The binder covers a mostly helical face of its target, bordered by strand residues and loops. The target is ribosome assembly RNA-binding protein YhbY from Eubacteriales, a small protein that binds RNA. The binder is a 64-residue minibinder that reaches this face with an N-terminal loop and two helices. Structures and binding effects here are all computed, not measured.

Target sequence: MAINGNQRAYLRAEANSLDSLLHIGKDDVNENIITELDNLLRTRELVKVTVLKTNTTPIKELANDLAEKTAADIVQVIGRKFVLYKFSEELAKKGKTIYNL

Starting binder: ENLEWSEENEELVRIHAARVRAAHRRLMEAGPDDPEARREFREALREYDEVWERAQAEAEEQQQ

Folding the sequences together gives this model.
Amino acid sequence: MAINGNQRAYLRAEANSLDSLLHIGKDDVNENIITELDNLLRTRELVKVTVLKTNTTPIKELANDLAEKTAADIVQVIGRKFVLYKFSEELAKKGKTIYNL
Amino acid sequence: ENLEWSEENEELVRIHAARVRAAHRRLMEAGPDDPEARREFREALREYDEVWERAQAEAEEQQQ
């Protein structure tokens, strides 16, 4: 389910202090990257990704592709970084969701 | 593509992001239906978005 504008702005503010948990280099989007990103979204909900200079794909295109393939929402794209958000049913079952939307 | 924000804009964005997080925390404490806390949260968000968009626009101008 897509987040609204206020939710996106709040998540953008939360992402300001995040370190990147995933770095994408020369290898473009593949199943290993998608699986790793799925796992990060399941456990962290809000994930910052850095695209290394060795990858020449336009950053916004890469962010859109990964967001679609993981069913996540794009929170922001700035420089060579982007932030994705996905509600974690796994964390919700434990009452441990991280971001209160 | 590889935009760099000025130190001033980075600081402003950081300050306003912290204010958004604090306002959100106060909203959760007051209850999501508290009208004053909701108003403060939305105002903090608006101010944050303005600072963020200005930082981005200025960086784009400097990249020419």

On the target, helix residues Asn6, Ala9, Tyr10, Arg12, Ala13, Glu14, Asn16 and Ser17 form the center of the site. Ile78 lies on a neighboring strand, with Gly79 and Arg80 in the loop beside it, and Asn100 sits in another loop. The surface is therefore mixed: small alanines, an aromatic ring, a greasy isoleucine and charges of both signs.

In the starting binder, loop residues Asn2 and Trp5 face Arg80 and Ile78. Helix 1 supplies Ala17, Val20, Arg21 and His24, which run along Ala13, Tyr10 and Asn100. Helix 2 supplies Phe41, Leu45, Tyr48, Asp49 and Trp52, which cover Tyr10, Ala9 and Arg12. This design is the first running best.

## Variant 1: Asn2Thr

The mutation is in the binder's N-terminal loop, where Asn2 rests against target Arg80. Thr is similar in size and still polar, but it swaps the amide for a hydroxyl and a methyl group.

Predicted affinity is essentially unchanged, and the starting design remains the running best. Thr2 holds no lasting contact with the target in the model. The Arg80 contact probably contributes little by itself, since losing it costs nothing visible.

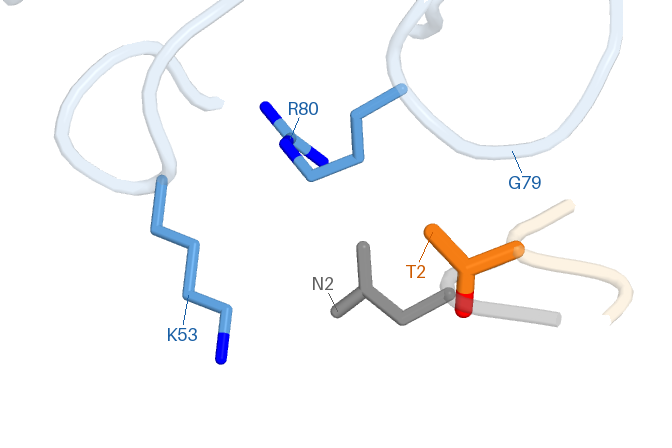
Asn2Thr in close-up, with the old side chain in gray, the new one in orange and target residues Lys53, Gly79 and Arg80 in blue. Dashes in these pictures mark polar contacts in a single prediction; the text follows the consensus of the predictions, so the two can differ.

## Variant 2: Glu53Phe

Glu53 is on helix 2 and only grazes target Arg12. The mutation trades a negative charge for a large aromatic ring.

By the model, this variant is about as likely to bind as the running best, which stays in place. Phe53 also does no more than graze Arg12. A side chain at the margin of the contact has little to gain or lose, which may be why so drastic a swap changes so little.

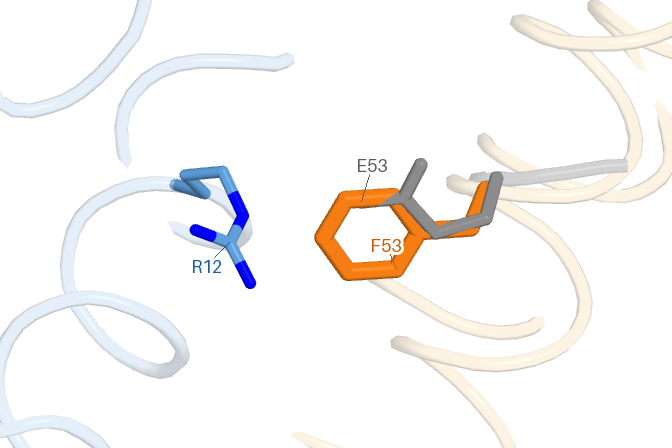
Glu53Phe in close-up, with target Arg12.

## Variant 3: Met28Ser and Leu45His

Two mutations arrive together. Met28, on helix 1, makes slight contact with target Asn100. Leu45, on helix 2, is more deeply engaged, lying against Asn6, Ala9 and Tyr10. Both changes replace a greasy side chain with a more polar one.

Predicted affinity is lower, and the running best is kept. The model does not settle on a reliable placement for the variant, so no new contacts can be read for Ser28 or His45. Loss of greasy surface is a plausible cause, but the pair cannot be separated here.

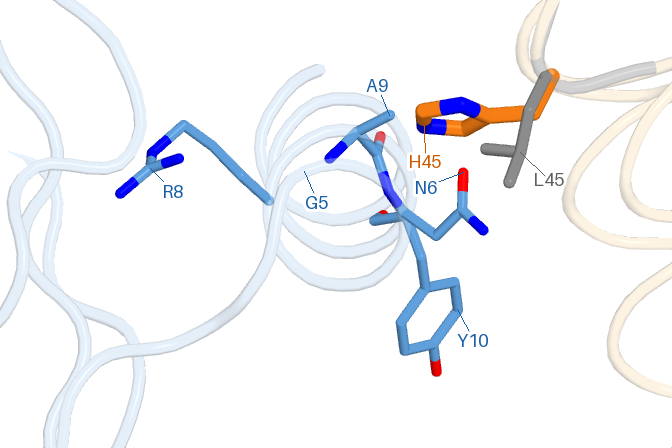
Leu45His in close-up, the variant laid onto the earlier design's pose, with target residues Gly5, Asn6, Arg8, Ala9 and Tyr10.

## Variant 4: Phe41Ala and Trp52Tyr

Both mutations are on helix 2. Phe41 lies against target Tyr10, and Trp52 covers Arg12. Ala removes the first ring altogether, while Tyr keeps an aromatic ring at the second position but makes it smaller and more polar.

The variant is less likely to bind, by the model, so the starting design is still the running best. Its placement on the target is uncertain, leaving no dependable new contacts to describe. The joint loss of aromatic surface may matter, though the result does not show which mutation does the harm.

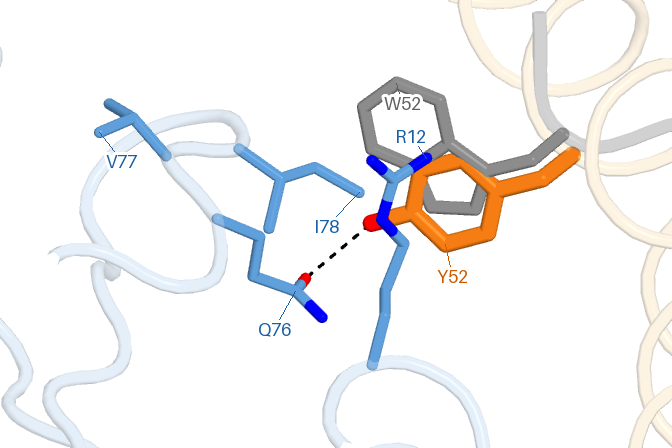
Trp52Tyr in close-up, with target residues Arg12, Gln76, Val77 and Ile78.

## Variant 5: Asn2Thr and Trp5Phe

Asn2Thr returns, now paired with a mutation at Trp5, the loop residue that sits on target Ile78. Phe keeps the aromatic character in a smaller side chain.

Predicted affinity is higher, and this double variant becomes the running best. Phe5 stays on Ile78, Thr2 now touches Gly79 and Arg80, and the backbone of Leu3 hydrogen-bonds to the backbone of Gly79. Arg21 also reaches Ala13, while Tyr48 gives up its hydrogen bond to the backbone of Arg12. Since Asn2Thr alone changed little, the gain depends on Trp5Phe or on the two together; a smaller ring may let the loop settle closer.

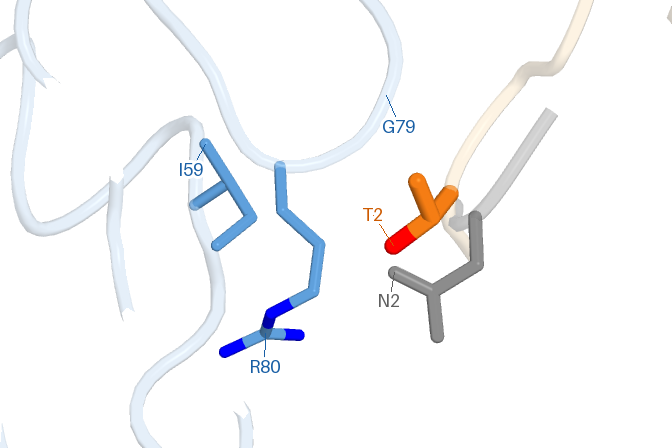
Asn2Thr in close-up, the old binder laid onto the new pose, with target residues Ile59, Gly79 and Arg80.

## Variant 6: Phe5Val

Phe5 in the running best rests on target Ile78. Val is also greasy, but it is smaller and has no ring.

The predicted affinity drops, and Phe5 is retained. No trustworthy pose emerges for the variant, so Val5 has no contacts to report. Greasy character alone seems not to be enough here; the likely shortfall is the reduced surface offered to Ile78.

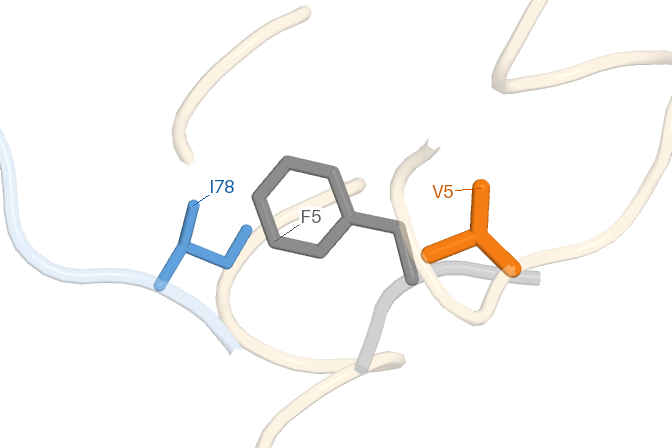
Phe5Val in close-up, with target Ile78.

## Variant 7: Glu4Gln and Phe5Gln

These neighboring loop mutations remove a charge and a ring. Glu4 makes only marginal contact with target Gly79, whereas Phe5 sits on Ile78.

The model rates this variant less likely to bind, and the running best does not change. Neither glutamine is placed with confidence. A polar amide is a poor match for greasy Ile78, which may explain the fall, although the Glu4 change was made at the same time.

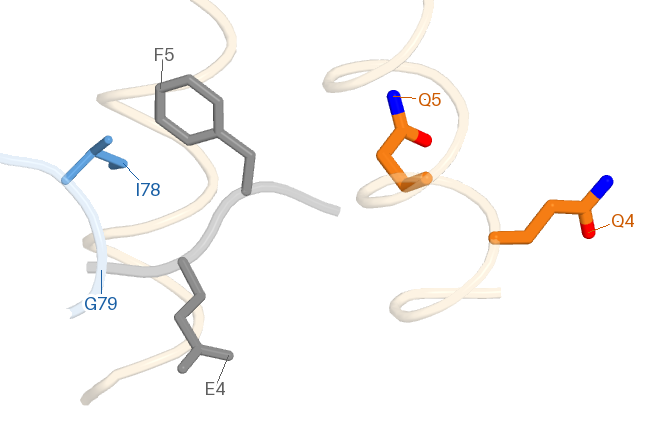
Phe5Gln and Glu4Gln in close-up, the variant laid onto the earlier design's pose, with target residues Ile78 and Gly79.

## Variant 8: Ala17Glu

Ala17 is on helix 1, against target Ala13 and Asn16. The mutation puts a longer, negatively charged side chain where there was only a methyl group.

Predicted affinity is far lower, and Ala17 stays in the running best. The variant has no reliable predicted placement. The likely problem is bulk and charge introduced at a contact between small side chains.

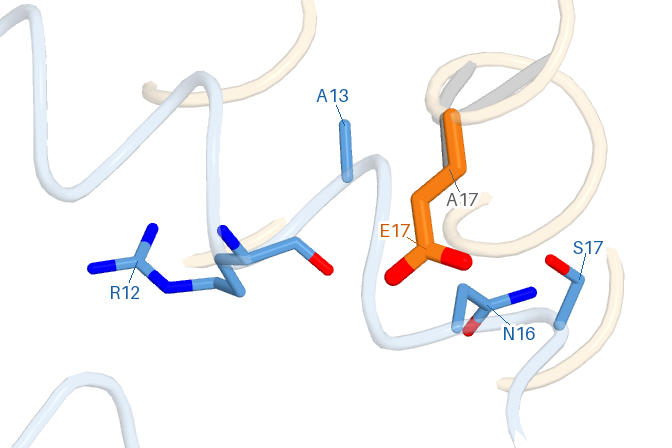
Ala17Glu in close-up, the variant laid onto the earlier design's pose, with target residues Arg12, Ala13, Asn16 and Ser17.

## Variant 9: Arg21Ala

Arg21, also on helix 1, touches target Ala13 and Glu14 and forms a salt bridge with Glu14. Ala removes both the reach and the positive charge.

This variant is less likely to bind, by the model, so Arg21 is carried forward. The interface is no longer confidently placed. Losing the charge that pairs with Glu14 is a reasonable explanation.

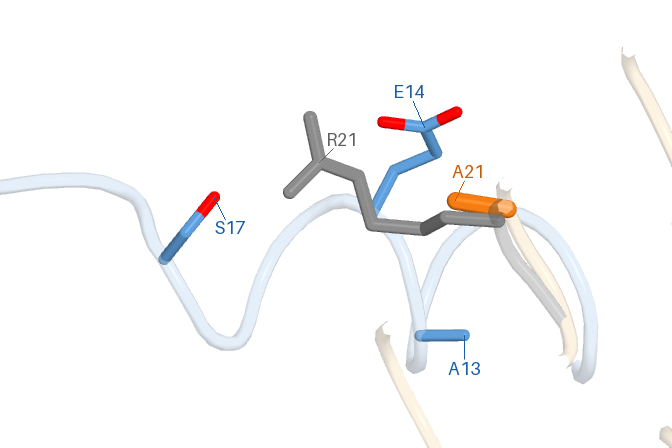
Arg21Ala in close-up, with target residues Ala13, Glu14 and Ser17.

## Variant 10: Tyr48Phe and Ala57Arg

Tyr48 is on helix 2, lying against target Arg12 and Ala13. Phe differs from it only by lacking the hydroxyl. Ala57, further along the same helix, has no lasting target contact, and its mutation adds a long, positive side chain.

Predicted affinity is far higher, and the pair becomes the running best. Phe48 keeps the same two neighbors, and Arg57 still makes no steady contact with the target. The contacts therefore do not explain the size of the gain, nor does this variant divide the credit between the two mutations.

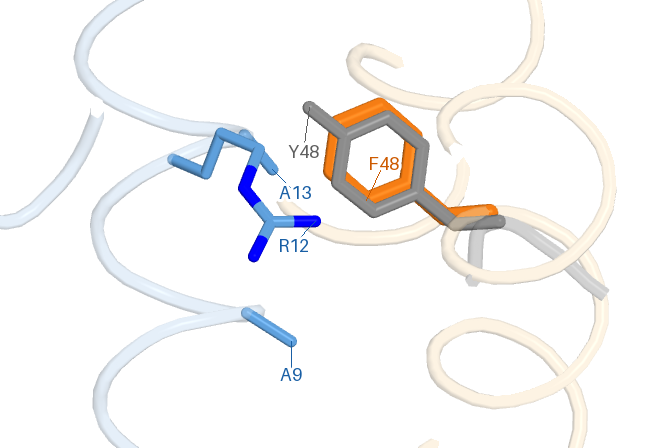
Tyr48Phe in close-up, with target residues Ala9, Arg12 and Ala13.

## Variant 11: Phe5Lys

The loop position over target Ile78 is changed again, this time from an aromatic ring to a long, positively charged chain.

The predicted affinity falls a long way, and Phe5 remains. Lys5 has no steady contact with the target. Gln56 moves onto Ile78, but Leu45 loses its contact with Asn6. A charged side chain is a poor substitute for a greasy one beside Ile78, the likeliest reason for the loss.

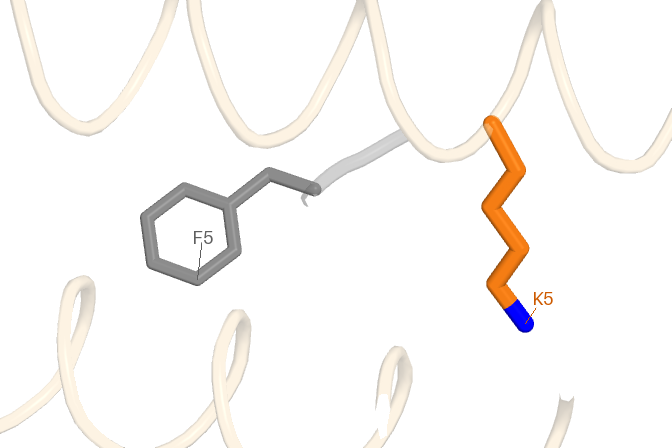
Phe5Lys in close-up, the old binder laid onto the new pose, with no target residue close enough to be drawn.

## Variant 12: Asp49Ser

Asp49, on helix 2, forms a salt bridge with target Arg12. Ser is smaller and uncharged, so the mutation gives that pairing up.

The variant is more likely to bind, by the model, and becomes the running best. Ser49 merely brushes Ala9. The contacts do not explain this gain, because the visible change is the loss of an attractive charge pair; perhaps the salt bridge was worth less than it appeared.

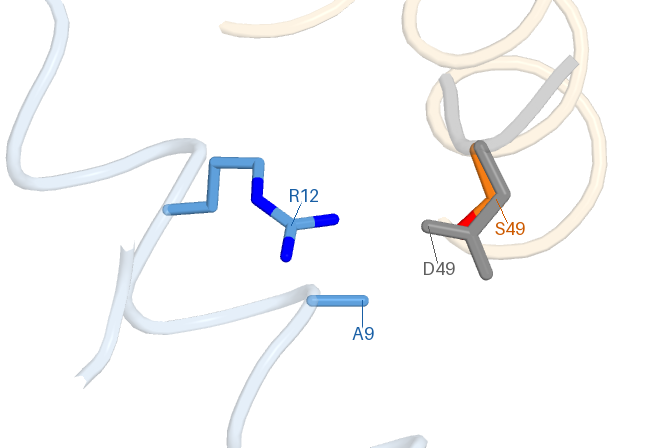
Asp49Ser in close-up, with target residues Ala9 and Arg12.

## Variant 13: Ala17Val

Ala17 again starts out against target Ala13 and Asn16. Val adds modest greasy bulk without any charge.

Predicted affinity is lower, leaving Ala17 in the running best. Val17 keeps both neighbors, and new contacts appear between Glu1 and Lys53 and between Gln56 and Ile78. Val20, however, loses Tyr10. The extra bulk may disturb the fit along helix 1.

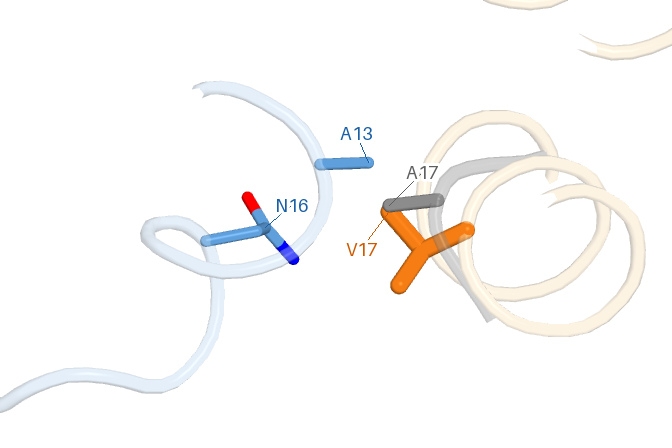
Ala17Val in close-up, with target residues Ala13 and Asn16.

## Variant 14: Phe48Tyr

This mutation restores the hydroxyl at position 48 while leaving Arg57 and Ser49 alone. Phe48 touches target Arg12 and Ala13.

By the model, binding becomes far less likely, and Phe48 is kept. Tyr48 touches the same two residues, so the contacts themselves look alike. Here the effect belongs to position 48 alone: the hydroxyl probably brings a polar cost with no hydrogen bond seen to repay it.

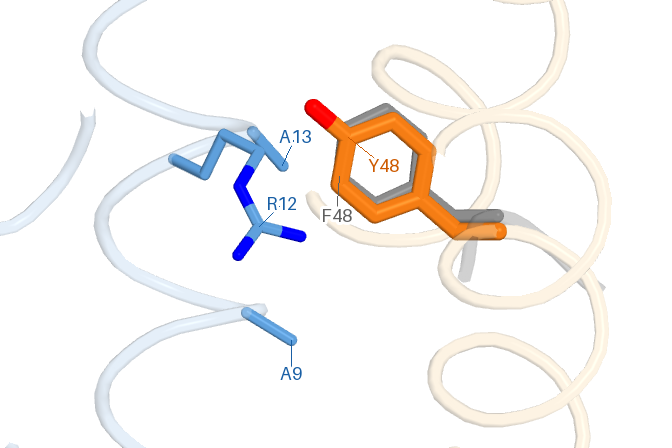
Phe48Tyr in close-up, with target residues Ala9, Arg12 and Ala13.

## Variant 15: Arg21Phe

Arg21 rests against target Glu14 and forms a salt bridge with it. Phe preserves size but not charge.

Predicted affinity is far lower, and the running best keeps Arg21. Phe21 touches Ala13 and Glu14, yet Ala17 loses Asn16 and His24 loses its hydrogen bond to Tyr10. Contact without a positive charge appears insufficient beside Glu14.

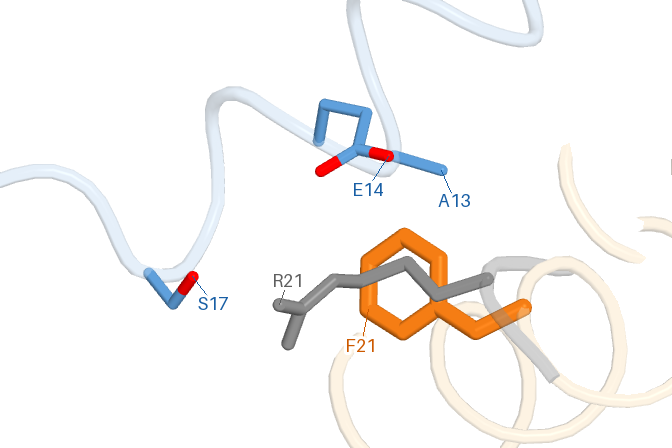
Arg21Phe in close-up, with target residues Ala13, Glu14 and Ser17.

## Variant 16: Phe41Ile

Phe41, on helix 2, lies against target Tyr10. Ile remains greasy but is not aromatic.

The model predicts a large loss of affinity, so Phe41 stays. Ile41 has no dependable placement. The likely lesson is that the ring itself suits Tyr10, and this time no second mutation clouds the result.

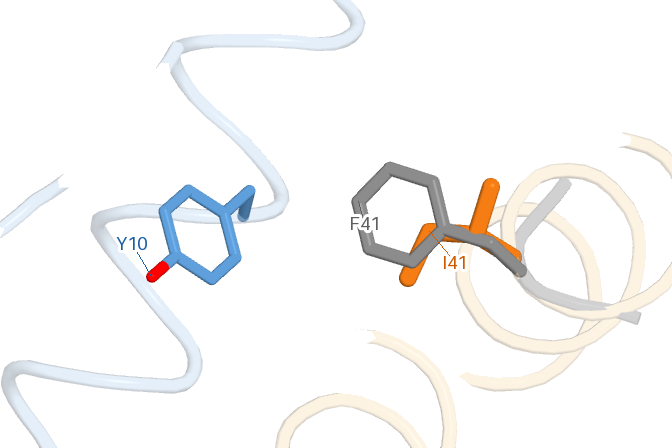
Phe41Ile in close-up, the variant laid onto the earlier design's pose, with target Tyr10.

## Variant 17: Leu45Tyr

Leu45 fits against target Asn6, Ala9 and Tyr10. Tyr is larger and carries a hydroxyl.

This variant is far less likely to bind, by the model, and is not carried forward. Tyr45 touches Ala9 and gains a hydrogen bond to Arg12, but the whole binder shifts. Phe5 loses Ile78, Ala17 loses Asn16, and His24 loses its hydrogen bond to Tyr10. The larger side chain probably does not fit without displacing the others.

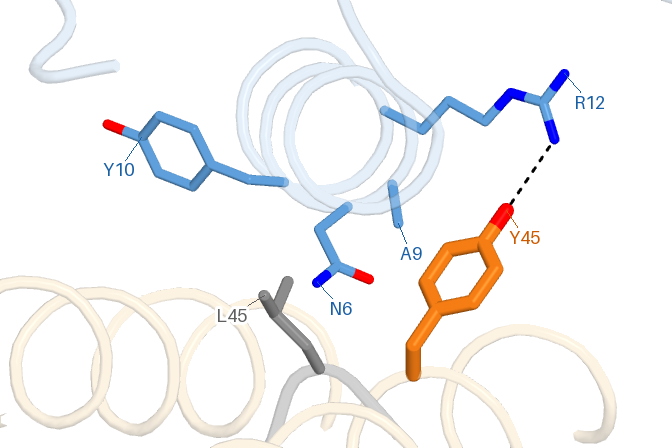
Leu45Tyr in close-up, with target residues Asn6, Ala9, Tyr10 and Arg12.

## Variant 18: His24Asp and Leu45Arg

His24, on helix 1, touches target Tyr10 and Asn100, with hydrogen bonds to Tyr10 and to the backbone of Asn100. Leu45 covers Asn6, Ala9 and Tyr10. The two mutations introduce a negative and a positive charge.

Predicted affinity is far lower, and the running best stands. Neither new side chain is confidently placed. Charge at a largely greasy contact is a likely cause at position 45, but the share due to His24Asp is unknown.

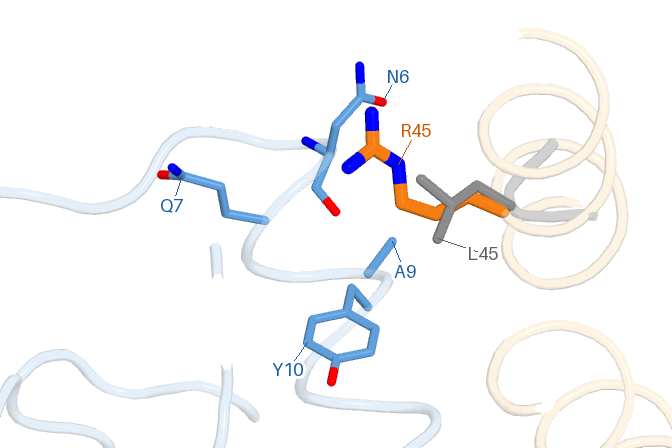
Leu45Arg in close-up, the variant laid onto the earlier design's pose, with target residues Asn6, Gln7, Ala9 and Tyr10.

## Variant 19: Gln56Met

Gln56 is near the end of helix 2 and has no steady target contact in the running best. Met is similar in length but greasy.

Predicted affinity is higher, and this variant becomes the running best. Met56 now rests on target Ile78. Greasy matched with greasy is the simplest explanation.

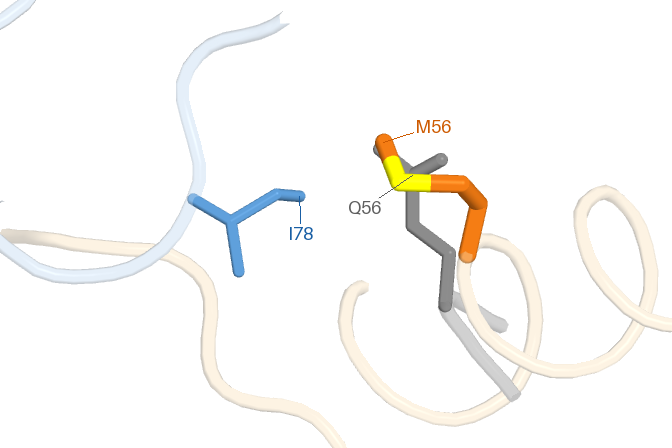
Gln56Met in close-up, with target Ile78.

## The final design and what the target wants

The last running best is the overall best, with a confidently predicted interface and far higher predicted affinity than the starting design.

Final binder: ETLEFSEENEELVRIHAARVRAAHRRLMEAGPDDPEARREFREALREFSEVWERAMREAEEQQQ

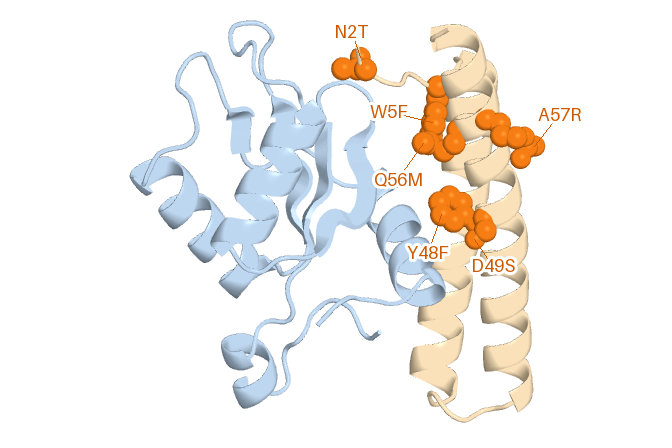
The whole final complex, with the target in pale blue, the binder in pale orange and the side chains that differ from the start as orange spheres.

The predictions favor greasy contact around target Ile78. Phe is the best residue tried at binder position 5, where Val and Lys each lower predicted affinity; Gln also fails, though alongside another mutation. Met56 adds to this patch, and Trp52 reaches it too.

Around Tyr10 and Ala9, the predictions favor Phe41 and Leu45. Replacing Phe41 with Ile is costly, and Tyr is costly at position 45. His and Arg at 45 also fare badly, but each was tested with a second mutation. His24 makes hydrogen bonds here, although its value was never isolated.

Beside Ala13, position 17 should stay small: both Val and Glu are predicted to hurt. Position 21 calls for Arg near Glu14, since neither Ala nor Phe replaces it. Position 48 favors Phe over Tyr, despite nearly identical contacts.

Not every visible contact deserves protection. Ser49 is predicted to do better than Asp49 even without the salt bridge to Arg12, for reasons that remain open. Positions 2 and 53 tolerate the single changes tried, and the contribution of Arg57 is unresolved. For this target, the predictions favor well-fitted greasy and aromatic side chains, a small residue at 17 and a positive charge at 21; they disfavor added bulk or charge at the tight central contacts.